The target is ribonuclease H from Megavirus chilense.

Target sequence: MYKKTRKIDIENVIVFTDGSCVNNGRKHAVGGIGIHFPDRTLNDISRIFTKGCCTNQRTELYAILYAIKYVHSEIGLQNCILNIFTDSQYSINCITKWVPAWIKNNWRTKNNTAVANREFIEPIYRYYNKYNINFTHVDAHTGRDDYDSIANAKADYLATKATKKAISEKKIRMK

Starting nanobody, numbered sequentially along the chain: QVQLQESGGGLVQPGGSLRLSCAASGTISIDGGRGWYRQAPGKERELVASILDGDFTFYAESVEGRFTISRDNVKNTLYLQMNSLKPEDTAMYYCRDVKYNSWGQGTQVTVSS

Folding the sequences together gives this model.
């Protein structure tokens, strides 16, 4: 067990996030989130996803939002540069590319339907716009032994661990 | 700058309950984290519970389900409701404001059979 926060690099916080979902988009879908701090700035997080309908996209987005709020709560986003690494290009595109157009169109698509996952995307964007937050894409499941691949595998493990726990709890309830 | 004062600690038997309060004065943070931390003798200070704007909360695994953090923004007071107390919960409990990195003086909680 290693809980010590690194005081030397509080200005540059590095976090890897990952989501996990089984039966993606189905009635019985369950999932989890994983959040890994490779420099041990904060403790890692493994939590069952409980924020409505479970999909791969929603677990990825929620992992990011949770990480942002956790860092803000424990460190303060005004006190650091938060560097978020994720294998979810969808999440990165939502935040860094698509939100401005969605805001101009009152969060509706070109076909006048509500933008999916707004409840996660909008808060993430609000933090992103106000504070120093960077997103970097990393490849998933590489098996390589470089820093990014190892850290991403840790986040994946934490997410999958939570998903397995959710599966176990669901089997106990017999559906 | 913010000044924090804890209260509500004391001696309680295992299984009992206590409610800690943390009154804040001075410049109050409205968009930062506030939390409760504890330090047992010979151990490092650890997070117990924290709360962020919109009532987004975090709990240490050892207290989840037993402790509840809340706040009263009118009174500028942070609370920790501690139920089902165990001897392992014995510690000095501190209130923290993350934006200003301010700490209270602490209140002692002792759970003893």
């Amino acid at each position: 067990m290693y809980k010590k926060t690194r005081k030397i690099d509080i200005e540059n916080v590095i976090v890897f996030t990952d989501g996990s979902c089984v039966n993606n988009g189905r009635k019985h879908a369950v999932g989890g989130i994983g959040i890994h701090f490779p420099d041990r700035t904060l403790n890692d997080i493994s939590r069952i996803f409980t924020k409505g309908c479970c999909t791969n996209q929603r677990t990825e987005l929620y992992a990011i939002l949770y990480a942002i709020k956790y860092v803000h709560s424990e460190i303060g986003l005004q006190n650091c540069i938060l560097n978020i690494f994720t294998d979810s290009q969808y999440s990165i595109n939502c935040i860094t590319k698509w939100v401005p157009a969605w805001i101009k169109n009152n969060w509706r698509t070109k076909n006048n339907t509500a933008v999916a996952n707004r409840e996660f995307i909008e808060p993430i964007y609000r933090y992103y716009n106000k504070y120093n937050i960077n997103f970097t894409h990393v490849d998933a499941h590489t098996g390589r032994d470089d820093y990014d691949s190892i850290a991403n595998a840790k986040a994946d493990y934490l997410a999958t661990k939570a998903t397995k726990k959710a599966i176990s709890e669901k089997k106990i309830r017999m559906k | 700058q913010v000044q924090l004062q804890e209260s509500g600690g004391g001696l309680v038997q295992p299984g009992g309950s206590l409610r800690l309060s943390c009154a804040a004065s001075g410049t109050i943070s409205i968009d930062g984290g506030r939390g409760w931390y504890r330090q047992a003798p010979g151990k490092e200070r650890e997070l117990v519970a924290s709360i962020l704007d919109g009532d987004f909360t975090f709990y240490a695994e050892s207290v989840e389900g037993r402790f509840t953090i809340s706040r009263d923004n009118v009174k500028n007071t942070l609370y920790l409701q501690m139920n089902s107390l165990k001897p392992e919960d014995t510690a000095m409990y501190y209130c923290r404001d993350v934006k200003y990195n301010s700490w209270g003086q602490g209140t002692q909680v002792t759970v003893s059979s």

All structures here are computer models, and all effects on binding are predicted from them rather than measured.

Trial 1: what happens when the binder takes G32S/V98T, in CDR1 and CDR3?

Prediction: The modelled interaction gets stronger. Binder position 32 has no steady target contact as glycine or serine. V98 rests against the target's E74 and I75. Threonine, similar in shape but bearing a hydroxyl, keeps that packing, adds contact with target S73 and hydrogen-bonds to its backbone. Binder D31 also gains a hydrogen bond to target H72. The new bonds may help, though neither mutation is tested alone. Both enter the running best.

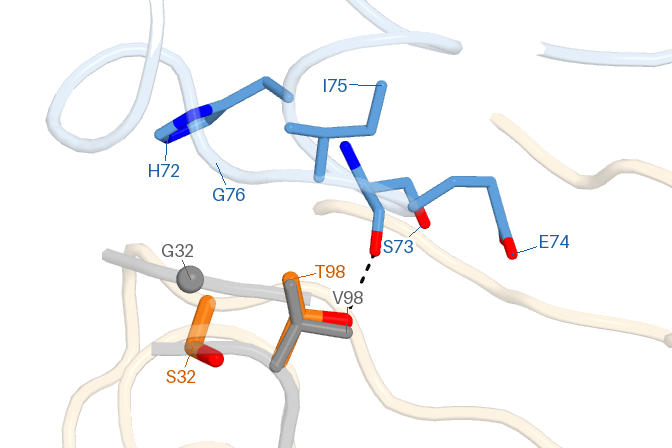
G32S/V98T near target H72, S73, E74 and I75, with old side chains in gray, new ones in orange and target residues in blue. Here and below, any dashes link polar atoms that lie close in one sampled model; a bond that most other predictions lack is treated as absent in the text.

Trial 2: how does the polar substitution L52N fare in CDR2?

Prediction: It ranks far worse and is dropped. The binder's L52 lies against target K69 and H72, whereas the asparagine variant cannot be placed reliably. Leucine probably suits the lysine's hydrocarbon stem and the histidine ring better than an amide does.

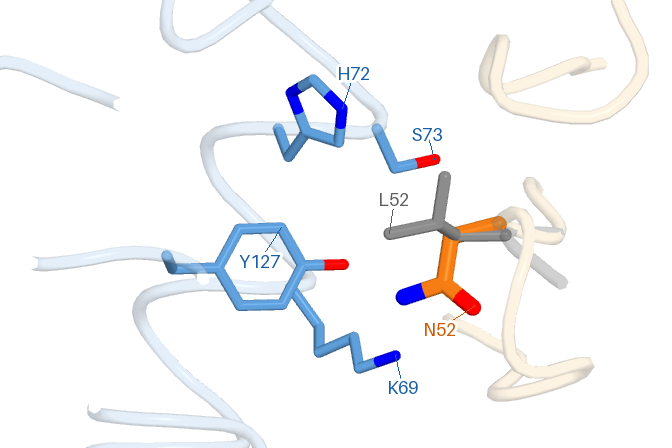
L52N laid onto the earlier pose, with target K69, H72, S73 and Y127.

Trial 3: what does trimming a CDR3 side chain with T98A do?

Prediction: Predicted affinity is much lower, so threonine stays. T98 bonds to the backbone of target S73 and packs against S73, E74 and I75; with alanine, no dependable pose emerges. Alanine lacks both the hydroxyl and the branched shape, and either loss could matter.

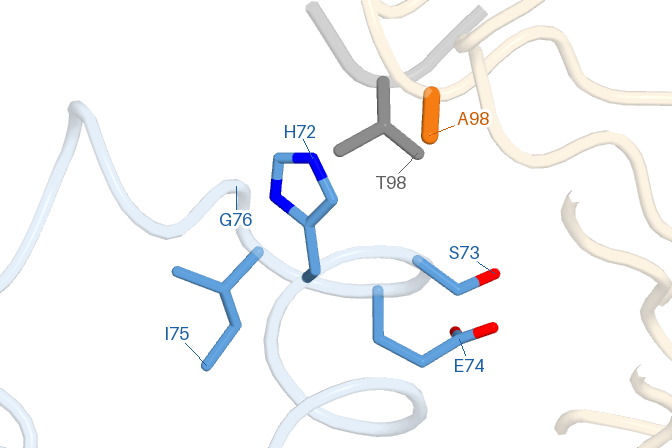
T98A beside the target stretch from H72 to G76.

Trial 4: what if CDR1 trades a glycine for a proline, G33P?

Prediction: The mutation is predicted to strengthen binding and joins the running best. G33 only grazes target S73, while proline sits against target H72, and the pose shifts. Binder Y37 gains a hydrogen bond to the target's S73 backbone and packing with E74, and binder D53 now bonds to H72. In exchange, the binder's D31 and S50 lose hydrogen bonds to target H72 and E74 respectively, and its F56 leaves target Y66. Proline may help both by supplying a small nonpolar surface and by stiffening the loop.

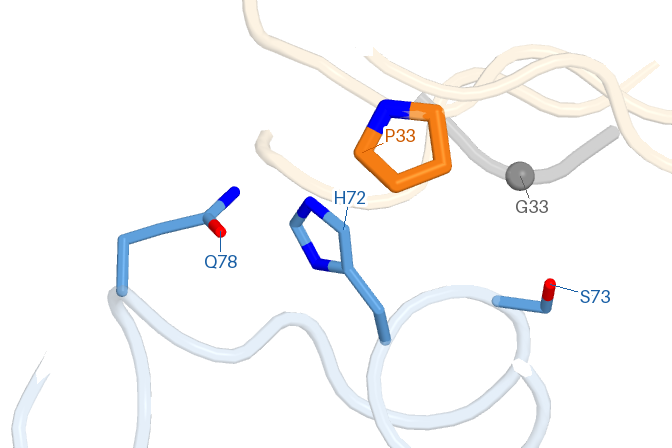
G33P with target H72, S73 and Q78.

Trial 5: how does CDR2 respond to T57Q?

Prediction: The variant underperforms badly in silico and is set aside. The backbone of T57 hydrogen-bonds to target K69, but glutamine holds no steady contact. The binder shifts: its P33 and F56 gain packing, while its Y37 loses the bond to target S73 and its D53 lets go of target H72 and K130. The contacts do not show why a side-chain change disturbs a backbone bond; perhaps branched threonine helps keep the chain extended.

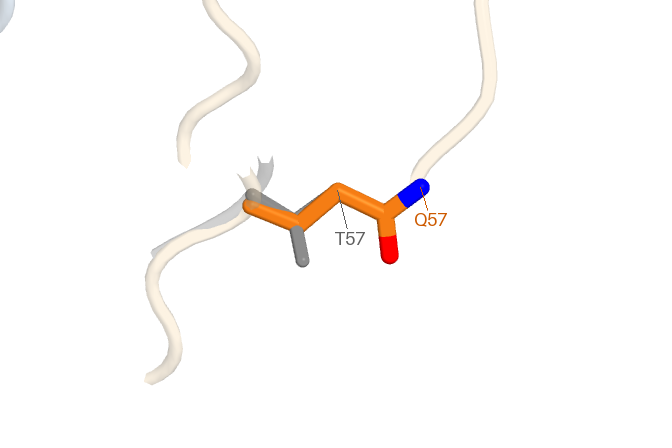
T57Q, with the old binder laid onto the new pose.

Trial 6: what comes of changing CDR1 by D31I/P33H?

Prediction: The modelled interaction gets much weaker, and neither mutation is kept. D31 forms a salt bridge with target K130 and P33 leans on target H72, but the variant has no trustworthy placement. Isoleucine cannot pair with a charge, and histidine is bulkier and less constraining than proline. Either could be responsible.

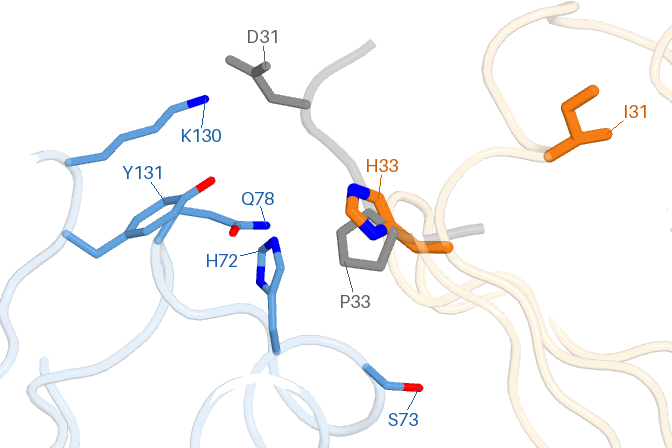
D31I/P33H with target H72, S73, K130 and Y131.

Trial 7: where does T98S leave the binder?

Prediction: It ranks far worse, and T98 remains. Threonine bonds to the target's S73 backbone and touches I75, while the serine variant finds no convincing pose. Since serine retains a hydroxyl, that group alone appears insufficient. Threonine's methyl, and the branching it creates, probably matter.

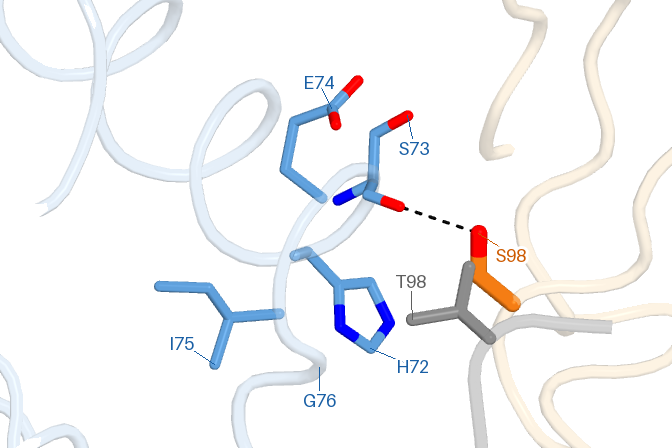
T98S alongside target S73, E74 and I75.

Trial 8: what is the effect of S50Q/R96F, in CDR2 and CDR3?

Prediction: The pair is predicted to weaken binding greatly and is discarded. S50 hydrogen-bonds to target S73, and R96 to the backbone of target E74. After the change, the binder's position is uncertain. Glutamine may be too long for serine's place, and phenylalanine's ring cannot donate arginine's hydrogen bond, but their effects cannot be separated.

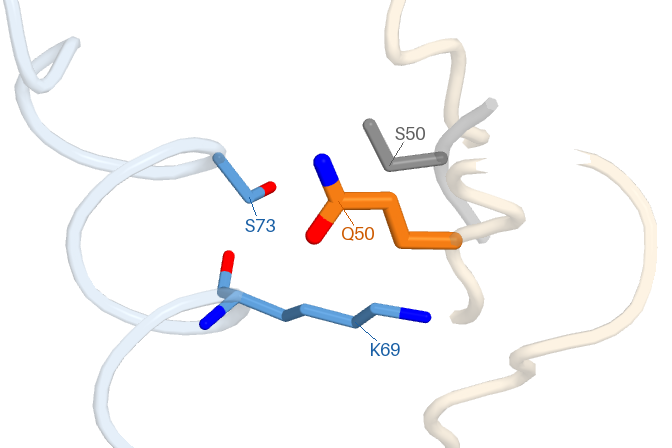
S50Q with target K69 and S73.

Trial 9: what does a proline do in CDR2, as Y59P?

Prediction: Predicted affinity is far lower, so tyrosine stays. Both residues make a backbone hydrogen bond to target R47, so that contact does not explain the result. The pose moves, however. Despite new contacts, including a salt bridge from binder D53 to target K69, binder D31 loses target K130, and binder Y37 loses its bond to target S73 and its packing on E74. Proline may distort the backbone that positions the binder.

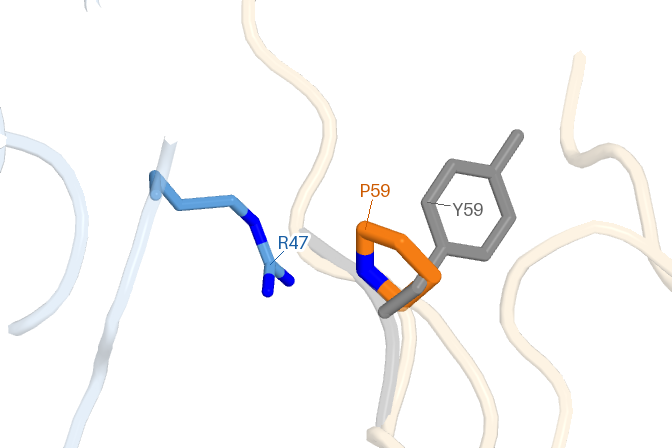
Y59P near target R47, with the old binder laid onto the new pose.

Trial 10: how do the neighbouring CDR2 mutations L52N/D53L fare?

Prediction: They underperform by a wide margin in silico and are not carried forward. L52 covers target K69, H72 and S73. D53 hydrogen-bonds to target H72 and Y131, pairs with K130 and bonds through its backbone to Y127. The variant yields no reliable complex. Leucine cannot replace aspartate's polar side-chain bonds, but L52N alone was already damaging, so the cost of D53L is unknown.

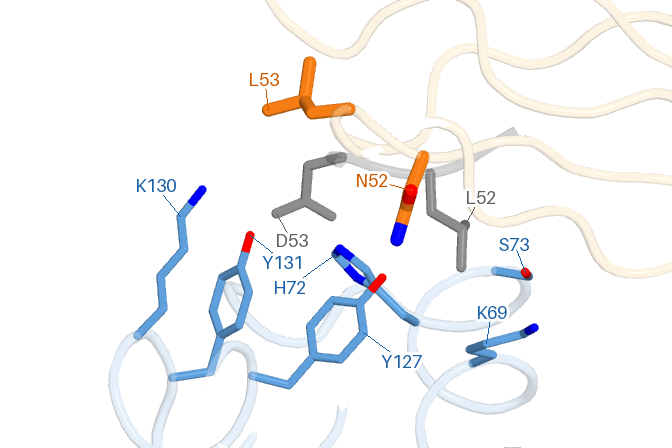
L52N/D53L laid onto the earlier pose, with target K69, H72, K130 and Y131.

Trial 11: what about P33H/Y59D, spanning CDR1 and CDR2?

Prediction: This pair ranks much worse, leaving the running best unchanged. P33 contacts target H72 and the backbone of Y59 bonds to target R47, but the variant's pose is too uncertain to read. Histidine at binder position 33 now features in two poor variants, which makes it suspect without isolating it.

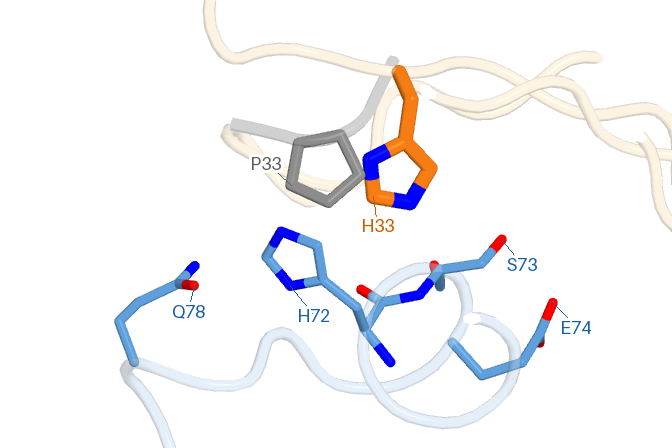
P33H among target H72, S73, E74 and Q78.

Trial 12: what happens with P33S/F58L in the same two loops?

Prediction: Predicted affinity is about the same, and the pair is not adopted. Serine only brushes target H72 and S73, whereas proline packs against H72. Leucine keeps phenylalanine's contacts with target Y66, K69 and Y70, suggesting that this helical patch needs nonpolar bulk more than a ring. Binder E61 gains a bond to the target's I48 backbone, while binder Y37 loses its bond to target S73 and binder L47 parts from target E74.

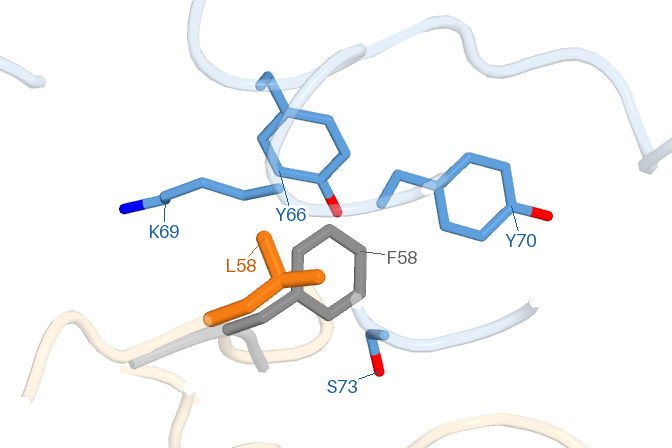
F58L against target Y66, K69, Y70 and S73.

Trial 13: how does T57S/Y59E play out in CDR2?

Prediction: The modelled interaction becomes far weaker, and both mutations are dropped. T57 and Y59 bond through their backbones to target K69 and R47 respectively. Serine and glutamate could in principle do likewise, yet no credible pose results. The contacts leave this unexplained, although the original side chains may support the local fold.

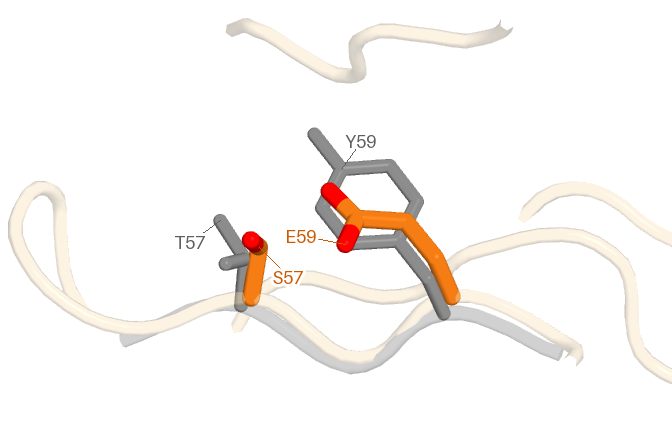
T57S/Y59E laid onto the earlier pose.

Trial 14: what follows from lengthening a CDR2 acid with D53E?

Prediction: It outperforms the running best in silico and takes its place. Glutamate preserves the hydrogen bonds to target H72 and Y131 and the salt bridge with K130, though not the backbone bond to Y127. Target S73 gains packing from binder P33 and loses it from binder L52, and binder F56 loses its packing on target R126. The extra methylene may let the carboxylate reach the same partners with less strain.

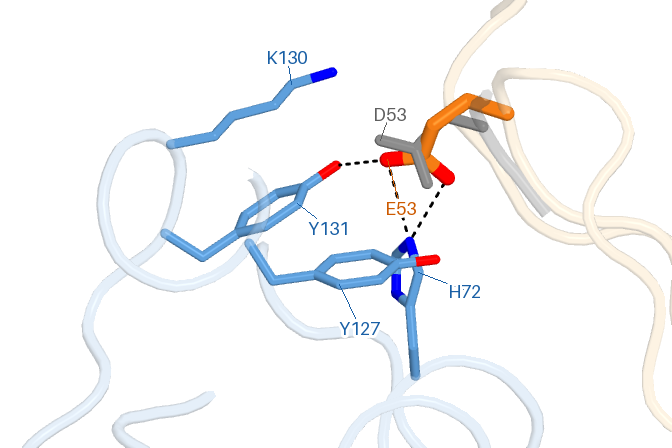
D53E with target H72, Y127, K130 and Y131.

Trial 15: what does a long, charged side chain do in CDR3, as T98R?

Prediction: It is predicted to weaken binding sharply and is rejected. Threonine bonds to the target's S73 backbone and lies against I75, while arginine leaves the binder without a well-defined pose. Together with the alanine and serine results, this suggests a site suited to a compact, branched residue.

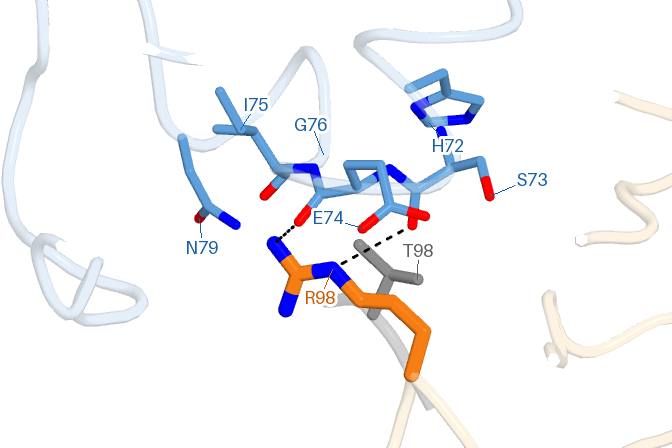
T98R near target S73, I75, G76 and N79.

Trial 16: how does replacing a CDR2 ring through F58I affect the design?

Prediction: It ranks about level, so F58 stays. Isoleucine meets the same target residues, Y66, K69 and Y70. The binder's E61 and R96 gain bonds to the backbones of target I48 and S73 respectively, while its L47 and K99 lose packing on target E74 and Q78. As with leucine, an aliphatic side chain seems sufficient here.

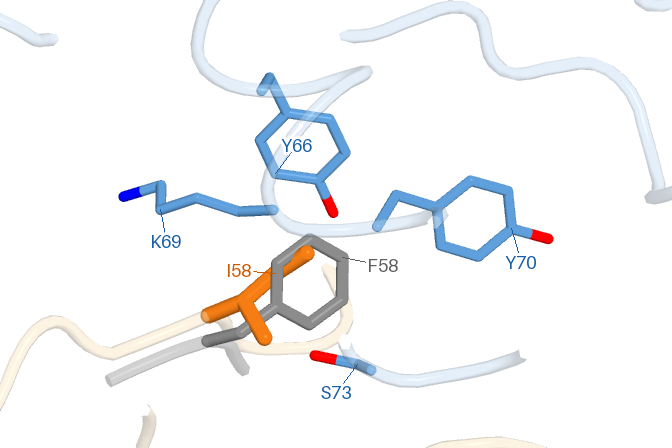
F58I against target Y66, K69, Y70 and S73.

Trial 17: what results from F56T/T98V, in CDR2 and CDR3?

Prediction: Predicted affinity is higher, and both mutations enter the running best. F56 only skims target K69, R126 and Y127, whereas the smaller threonine settles against K69. Restoring V98 gives up the hydrogen bond to target S73 and leaves only glancing contacts around I75. The binder's S50 and E53 gain packing on target S73 and H72 respectively, as its P33 and K99 lose packing on target S73 and Q78. CDR2 may now sit more snugly, though neither mutation can take sole credit. The tolerance of valine fits the idea that shape matters more than a hydroxyl at position 98.

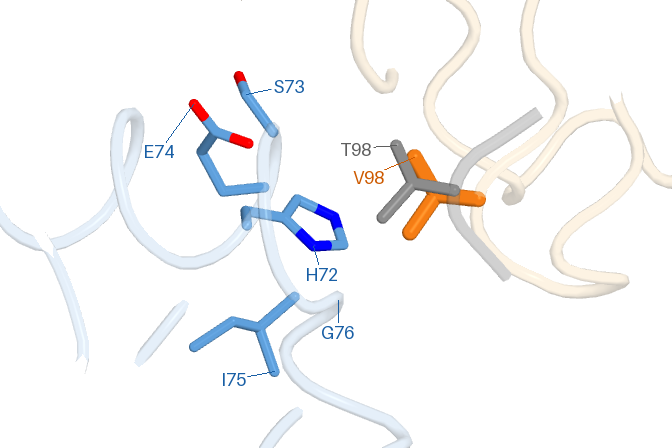
T98V beside the target stretch from H72 to G76.

Trial 18: what if CDR2 gains a negative charge through T56E?

Prediction: The modelled interaction is essentially unchanged, and T56 is retained. In place of threonine's packing on target K69, glutamate forms a salt bridge with target R126 and a hydrogen bond to Y127. Binder Y37 meanwhile loses its packing on target E74. The lost packing and the cost of stripping water from a charge may offset the new bonds.

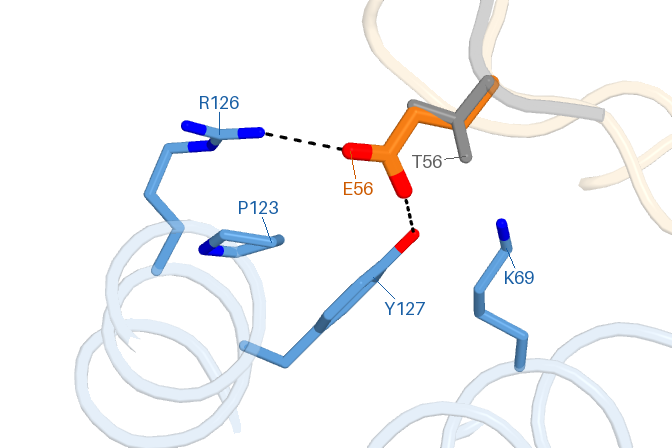
T56E with target K69, P123, R126 and Y127.

The best design overall comes from trial 17. It carries G32S/G33P/D53E/F56T relative to the start, and its predicted affinity is far higher.

Final sequence: QVQLQESGGGLVQPGGSLRLSCAASGTISIDSPRGWYRQAPGKERELVASILEGDTTFYAESVEGRFTISRDNVKNTLYLQMNSLKPEDTAMYYCRDVKYNSWGQGTQVTVSS

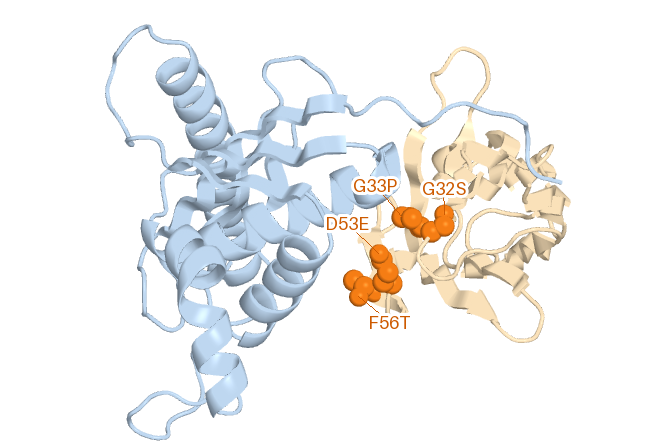
The final complex, with the target in pale blue, the binder in pale orange and side chains that differ from the start as orange spheres.

What, then, does this target want from a binder? The predictions favor nonpolar packing along its helix from Y66 to I75. The binder supplies L52 against target K69 and H72, P33 against H72, and a sizeable hydrophobic residue at 58 against target Y66, K69 and Y70, where isoleucine and probably leucine do as well as phenylalanine. On the same helix, the binder's Y37, S50 and R96 provide hydrogen bonds at target S73 and E74, and its L47 rests on E74.

Around this core, the predictions favor binder acids facing the target's basic residues: D31 and E53 at K130, and E64 at R47 and K51. Glutamate is preferred to aspartate at 53, where it also bonds to target H72 and Y131. Binder position 56 accepts threonine or glutamate, while 98 does best with compact, branched valine or threonine.

The models argue against asparagine at binder position 52, glutamine at 57, proline at 59, and alanine, serine or arginine at 98. Histidine at 33 and hydrophobic replacements for D31, the acid at 53 or R96 also look risky, although those appear only in paired mutations.